The target was a UspA domain-containing protein.

Target sequence: MRSAAESPCMPRVLVPIDGSPQAETAINHALTEFDDATITVLNVIDPIEAGYTSQAAVPGYSEEWFEQSKAAAEELFADAQEAADEYDTTLETATEVGRPSRTIVSYAEENDIDKIVMGSHGRSGVTRILLGSVAENVVRRSPIPVTIVR

Starting binder sequence: PSEKDREDMIKTGKVAIELLKEEGIDVSNLKVLSAELEARKGDFVFYSYEIEMDGKKYNLLAVVDEKDGKLELILMRKGKVKFIKAKESDLKNQ

Predicted complex (target, then binder):
């Protein structure tokens, strides 16, 4: 006799992070609401946003640039794991390169994510707007539930 | 995007595929699933292409310097990147 019901016991939750206060809120929400889940924190390196913080410099895409970007992501992951330690939870971590909203959705689809938990705004969000552009686009594109935290 | 933007995006995509070939990447089964003009910042234009090669999906970012037509590519999949710089670009006379 064979059962046709073979679903995972633990939900898989994706939490995009970027160092914003709302991303911190999203991590804590996932930790408190999903105490028996696999939680992945995702940082997306957006190459189009690189290099615009000073004069209009040409983005210089190199292995060094990528390693520095990954090192910054590792600092975010260490902070998230510090929060997760209070819940006896080990986070999974991932770094991707691409446009944030599409990358978040693609990651969720390709990695069997059951739910996305994310902040309403990123690092440069305007608080008077209900949703930043990344969150709005994730909500529009996602084939799975998205929880927006404020 | 304008008619010219679409023409430039197609032309850039063709040059990008040739650059992938020159890097030793097998493009014989390459499919372009989507193409977008992502941004214009200063003298640079950013095109993205979602492509599939041998059953694997990649994101390809093409960065065009409109002053001289030089092209850079970032090929991305699952947290890995490959940087490709055009040595000779057909996007502009050189």
């Amino acid at each position: 006799m064979r059962s046709a019901a073979e679903s995972p016991c633990m939900p898989r939750v994706l939490v995009p992070i970027d160092g914003s206060p709302q991303a911190e809120t999203a991590i804590n929400h996932a930790l408190t609401e999903f105490d028996d889940a696999t939680i992945t924190v995702l940082n997306v390196i957006d190459p189009i946003e690189a290099g615009y913080t000073s004069q209009a410099a040409v983005p210089g895409y190199s292995e060094e640039w990528f390693e520095q970007s990954k090192a910054a992501a590792e600092e975010l992951f260490a902070d998230a794991q510090e929060a997760a330690d209070e819940y006896d939870t080990t986070l999974e971590t991932a770094t991707e390169v691409g446009r944030p909203s599409r990358t978040i959705v693609s990651y969720a689809e390709e990695n069997d994510i059951d739910k996305i938990v994310m902040g309403s705004h990123g690092r440069s969000g305007v608080t008077r707007i209900l949703l930043g552009s990344v969150a709005e686009n994730v909500v529009r594109r996602s084939p799975i539930p998205v929880t927006i935290v404020r | 995007p304008s008619e010219k933007d679409r023409e430039d995006m197609i032309k850039t995509g063709k040059v990008a595929i040739e650059l992938l070939k020159e890097e030793g990447i097998d493009v014989s089964n390459l499919k372009v699933l989507s193409a977008e003009l992502e941004a214009r910042k200063g003298d640079f234009v950013f095109y993205s292409y979602e492509i599939e090669m041998d059953g694997k999906k990649y994101n390809l970012l093409a960065v065009v310097d409109e002053k001289d037509g030089k092209l850079e590519l970032i090929l991305m999949r699952k947290g890995k990147v490959k940087f490709i710089k055009a040595k000779e670009s057909d996007l502009k006379n050189q």

All structures and effects on binding described here were inferred by computation, not observed in experiments.

## Trial 1: positions 44, 74 and 81

The binder carrying F44R/I74F/V81I was predicted to bind far worse than the starting design. All three positions lay on binder strands. F44 had rested against target V58, whereas arginine only grazed nearby residues. Position 74 exchanged target P47 and Y61 for F66 and V97, while I81 extended to target T95 and E96. The whole binder shifted, and no single substitution could be blamed.

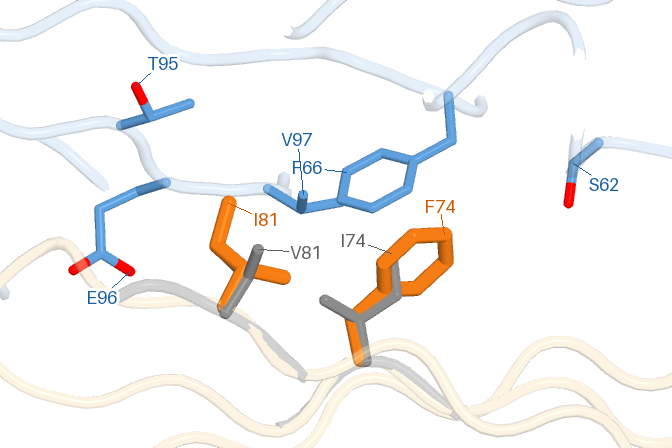
V81I and I74F near target F66, T95, E96 and V97, with the old binder overlaid on the new pose, old side chains in gray, new ones in orange and target residues in blue. The close-ups each come from a single predicted structure, whose polar contacts are dashed; the text goes by what most predictions agree on, which may be fewer bonds.

## Trial 2: positions 38, 41 and 83

E38Y/K41L/F83D was far inferior by the score, and no reliable pose emerged. Binder E38 had formed salt bridges with target R99 and R102, and binder K41 with target E49. Binder F83 had lain against target Y61, S62, E63, W65 and F66. Removing the charge pairs while putting a carboxylate into that largely aromatic patch probably disrupted both regions.

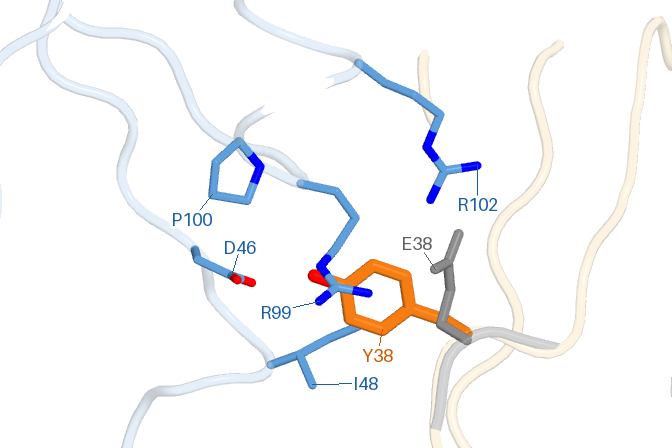
E38Y overlaid on the earlier pose, near target I48, R99 and R102.

## Trial 3: positions 38, 61 and 72

Predicted binding was far worse with E38V/L61I/E72K. Valine at 38 still touched target I48 but could not form salt bridges. Isoleucine at 61 kept target I48 and lost P47, while position 72 remained marginal. Binder E36 and E50 paired with the target arginines instead, apparently without making up for the losses.

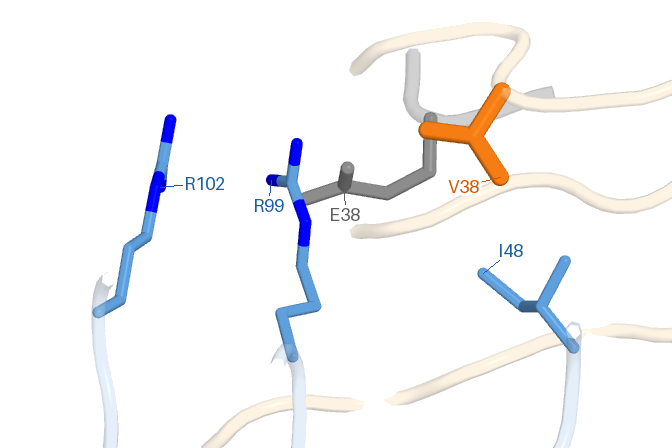
E38V beside target I48, R99 and R102.

## Trial 4: position 74

I74L was predicted to bind better and became the best design so far. Both side chains reached from the binder's fourth strand to target P47 and Y61, so the contacts alone did not explain the gain. Leucine branches farther from the backbone than isoleucine and may have fitted those rings more comfortably.

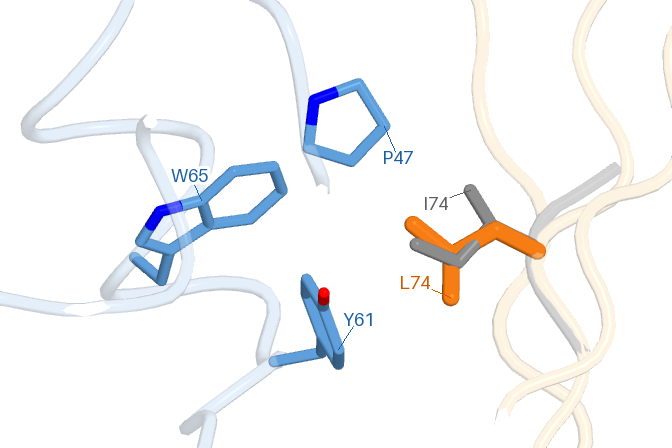
I74L with target P47, Y61 and W65.

## Trial 5: position 59

N59D left the score essentially unchanged and was not kept. The asparagine, on the third strand, had no stable target contact. Aspartate lay against target G98, hydrogen-bonded to the backbone of R99 and formed a salt bridge with R102. However, binder E36 and E38 both lost their bridges to R102, suggesting that the arginine had merely changed partners.

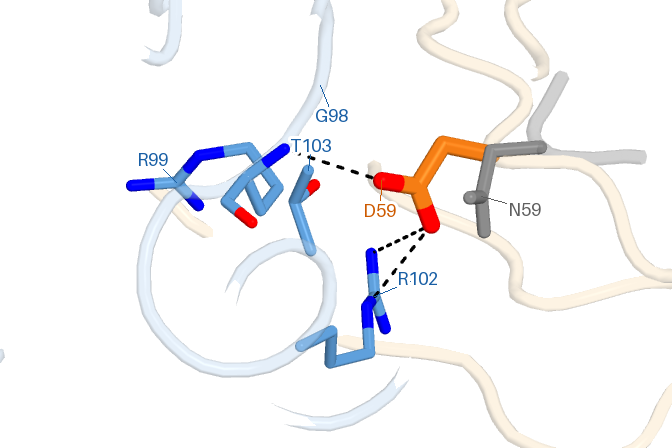
N59D near target G98, R99 and R102.

## Trial 6: positions 36, 74 and 78

Compared with the I74L design, E36S/L74R/K78E was predicted to bind far worse, and its placement was uncertain. Serine removed the charge that had paired binder E36 with target R102. Arginine put a charge where leucine had covered target P47 and Y61. The charge reversal at binder loop position 78 occurred near acidic target E96 and E110. Any of these could have contributed.

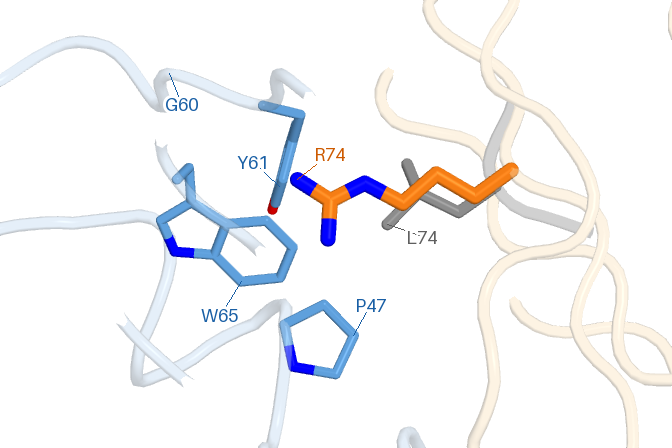
L74R overlaid on the earlier pose, near target P47 and Y61.

## Trial 7: positions 38, 61, 78 and 83

E38K/L61F/K78Y/F83N proved far inferior by the score and yielded no dependable pose. Lysine at 38 would have faced target R99 and R102 with a like charge, and asparagine at 83 gave up the ring that had met the target's aromatic patch. Phenylalanine at 61 might also have crowded target P47 and I48. Binder K78 had made little contact to begin with.

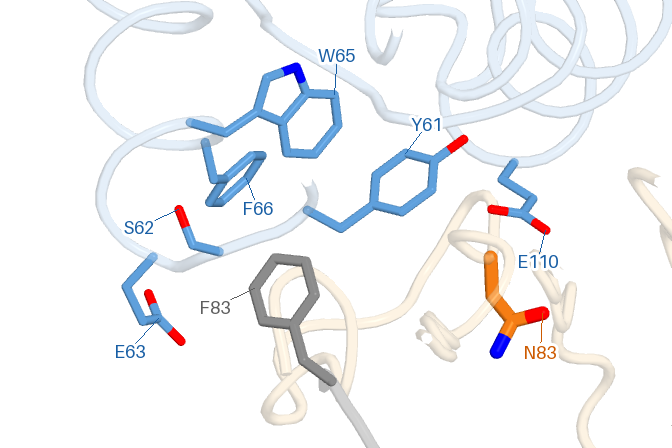
F83N overlaid on the earlier pose, near target Y61, W65 and F66.

## Trial 8: position 46

F46A alone made predicted binding far worse. The phenylalanine, on the binder's second strand, had pressed against target I48, which alanine scarcely reached. Binder K41 also lost its salt bridge to target E49. The ring probably filled space beside I48 that a methyl group could not.

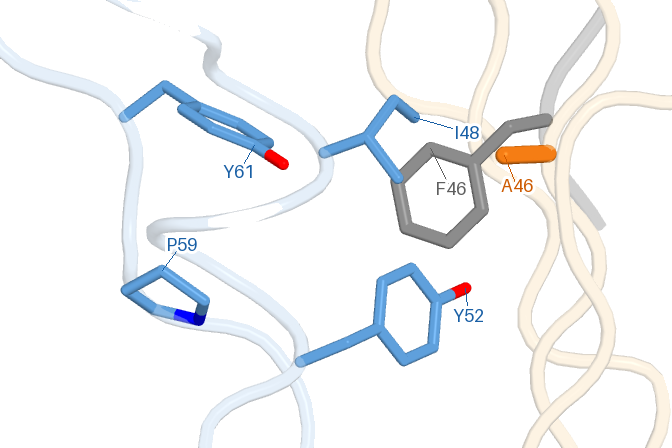
F46A near target I48, Y52, P59 and Y61.

## Trial 9: position 63

The V63M variant was inferior by the score. Valine, on the third strand, had touched target Y61, and methionine kept that contact while adding P59. The extra reach brought no benefit, perhaps because a compact, branched side chain suited the strand and the available space better.

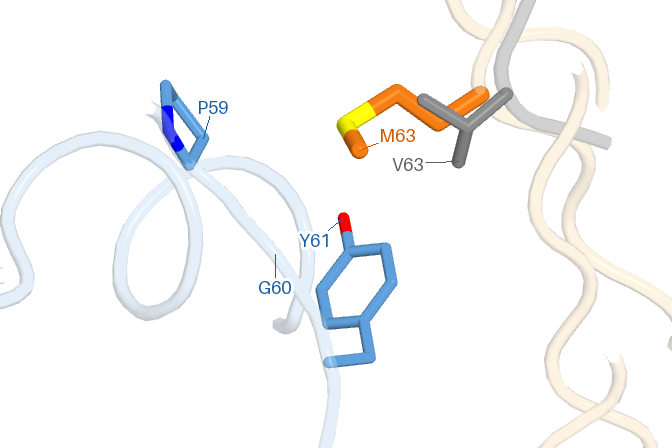
V63M beside target P59, G60 and Y61.

## Trial 10: position 44

With F44Y, predicted binding stayed about the same, and the substitution was not retained. Tyrosine preserved the second-strand contact with target loop residue V58 and also touched P59. This site seemed to accept either aromatic ring, with no evident benefit from the hydroxyl.

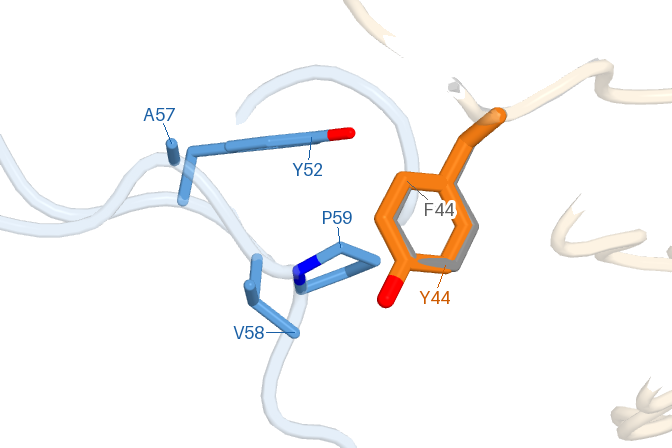
F44Y beside target V58 and P59.

## Trial 11: positions 38, 46 and 78

E38D/F46V/K78R was predicted to bind far worse, with no trustworthy pose. Aspartate kept the charge at 38 but shortened its reach toward target R99 and R102. Valine removed the ring at 46 from target I48, echoing F46A. Arginine conserved the charge at the peripheral position 78. The lost ring was a plausible cause, though it was not isolated here.

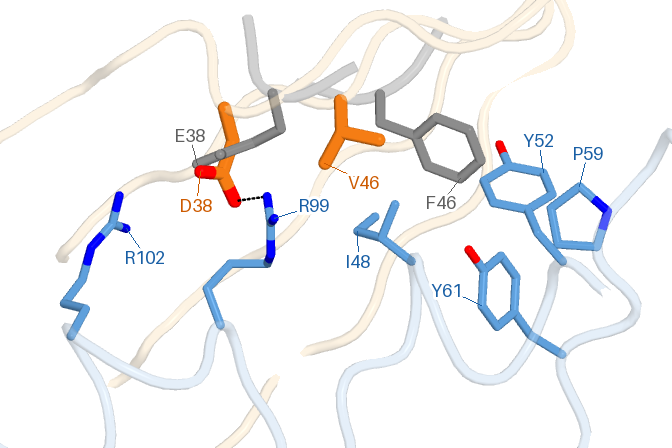
E38D and F46V near target I48, R99 and R102.

## Trial 12: positions 41, 44, 72 and 85

By the score, K41Y/F44Y/E72W/K85A was inferior to the best design so far. Tyrosine at 41 kept target Y52 but lost I48 and the salt bridge to E49. Tryptophan at 72 spread across target V58, P59 and Y61, while binder F83 lost Y61. Position 85 gave up only a faint contact. Since F44Y had been neutral alone, the changes at 41 and 72 were the likelier causes.

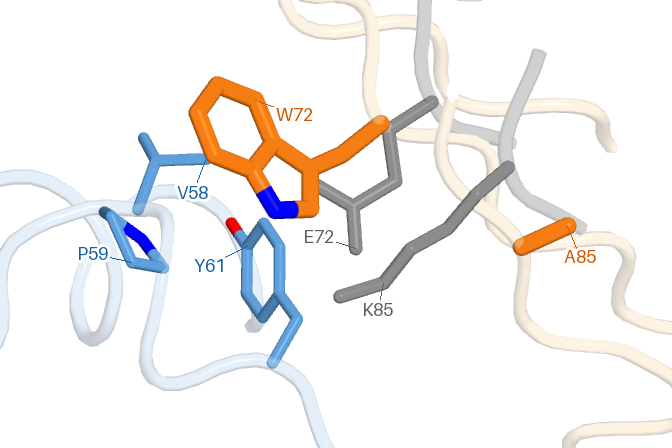
E72W and K85A with target V58, P59 and Y61.

## Trial 13: position 74

L74M was predicted to bind worse. Methionine touched target P47 and Y61, just as leucine and isoleucine had. Leucine's advantage over both suggested that exact shape mattered here, beyond hydrophobicity alone.

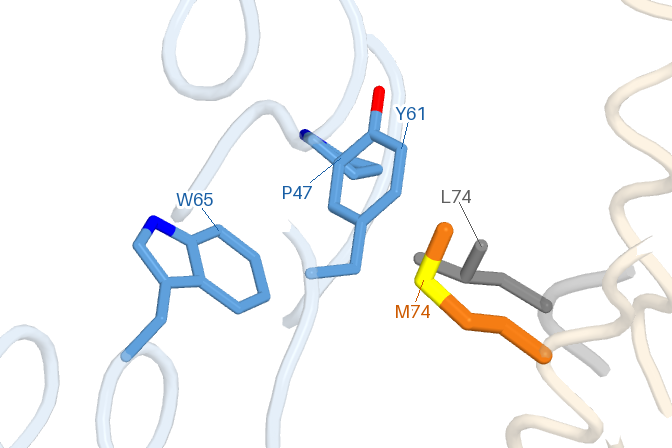
L74M with target P47, Y61 and W65.

## Trial 14: positions 44, 59, 61 and 72

F44Y/N59D/L61A/E72Q was superior by the score and replaced I74L alone as the best design so far. Binder Y44 covered target V58 and P59, and binder D59 again took over target R102 from E36 and E38. Alanine at 61 kept target I48 but released P47. Glutamine at 72 hydrogen-bonded to the backbone of target P59. Elsewhere, binder K41 traded target E49 for backbone hydrogen bonds to S54 and A56.

F44Y and N59D had each been neutral alone, so the gain presumably came from L61A, E72Q or the combination. A smaller residue at 61 may have let the surfaces settle together differently.

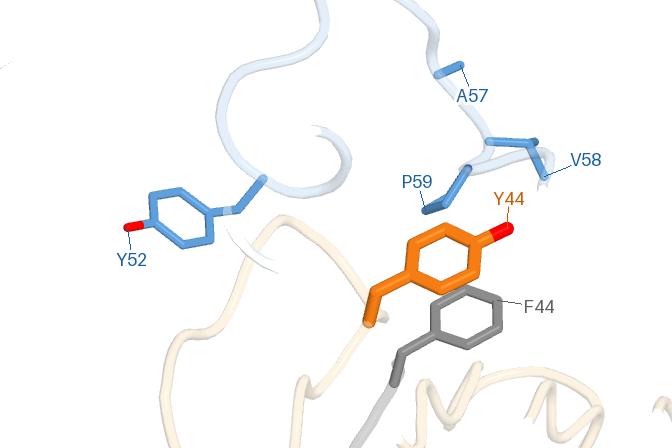
F44Y near target Y52, V58 and P59.

## Trial 15: positions 65, 71 and 79

Adding D65N/L71M/G79N gave a design predicted to bind better still, and all three substitutions were carried forward. Binder positions 65 and 71 had no lasting target contact before or after. In the binder loop, G79 had made a backbone hydrogen bond to target E96, whereas asparagine only brushed that region. Neighboring binder K78 gained a backbone-to-backbone hydrogen bond with target V97. A better-seated loop was one possible explanation, but no substitution was tested separately.

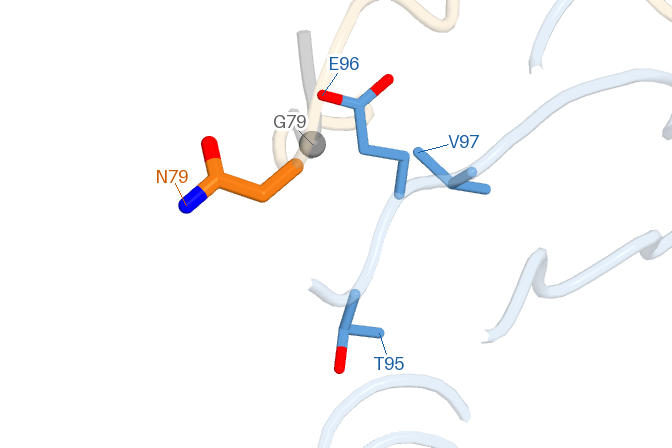
G79N beside target T95, E96 and V97.

## Trial 16: positions 59, 63 and 81

Against this updated design, D59W/V63Y/V81I was predicted to bind far worse. Tryptophan at 59 still touched target R99 but lost the backbone hydrogen bond and the salt bridge to R102. Tyrosine at 63 gained hydrogen bonds to target Y61 and the P47 backbone, and isoleucine at 81 added target V97. Yet binder F46 lost target I48, and binder Q72 lost its bond to P59. The bulkier residues may have displaced useful contacts.

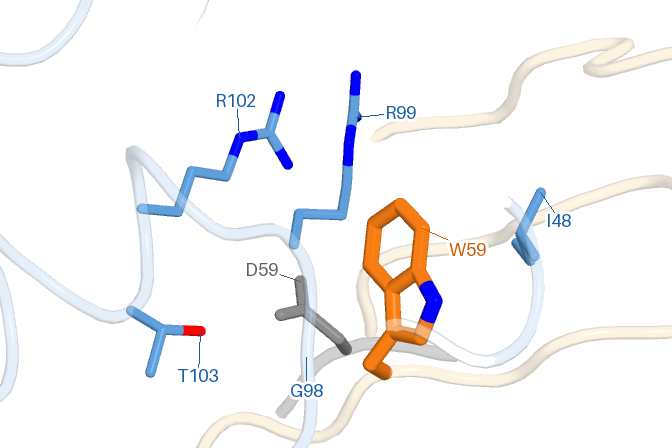
D59W near target G98, R99 and R102.

## Trial 17: positions 39, 74 and 83

A39V/L74V/F83V came out far inferior by the score. Position 39 still touched target Y52, and position 74 still touched P47 and Y61. Valine at 83 kept target Y61 but no longer reached S62 or E63. Shortening both 74 and 83 probably loosened the packing around Y61, although the individual effects remained unresolved.

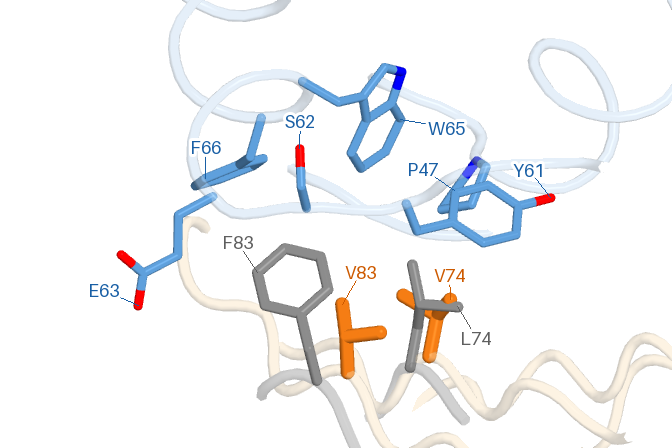
F83V and L74V near target P47, Y61, S62 and E63.

## The resulting design

The best design overall came from trial 15 and carried F44Y/N59D/L61A/D65N/L71M/E72Q/I74L/G79N. It was predicted to bind far better than the starting design, and its interface was modelled with confidence.

Final binder sequence: PSEKDREDMIKTGKVAIELLKEEGIDVSNLKVLSAELEARKGDYVFYSYEIEMDGKKYDLAAVVNEKDGKMQLLLMRKNKVKFIKAKESDLKNQ

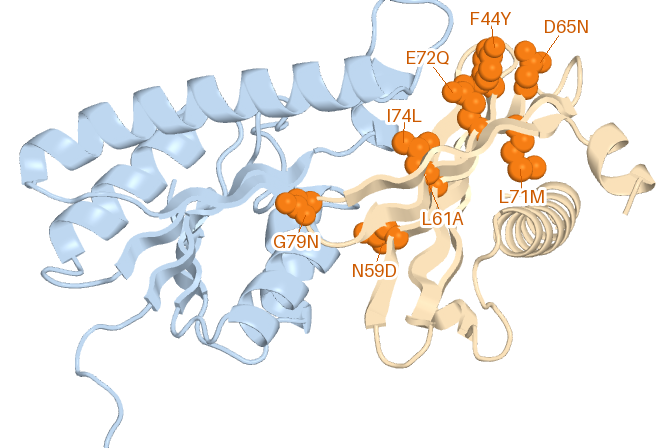
The whole final complex, with the target in pale blue, the binder in pale orange and side chains that differ from the start as orange spheres.

## What the predictions favored

The predictions favored a closely fitted hydrophobic face over target P47, I48, Y61 and F66. Single substitutions gave the clearest evidence: phenylalanine over alanine at binder 46, leucine over isoleucine or methionine at 74, and valine over methionine at 63. Binder 44 accepted phenylalanine or tyrosine against target V58. Support for F83 against target Y61, V81 against F66 and a small residue at binder 61 came only from combined substitutions.

Around that face, the favored design placed acidic binder E38 and D59 against target R99 and R102, and basic binder R77 and K78 against target E110. Binder K41, Q72 and K78 supplied hydrogen bonds to the target backbone.

The predictions argued against shrinking binder F46 and, less directly, against replacing E38 or F83, putting a charge at 74, or adding bulk at 59 and 63. Extra contacts were not enough when they came at the expense of existing ones.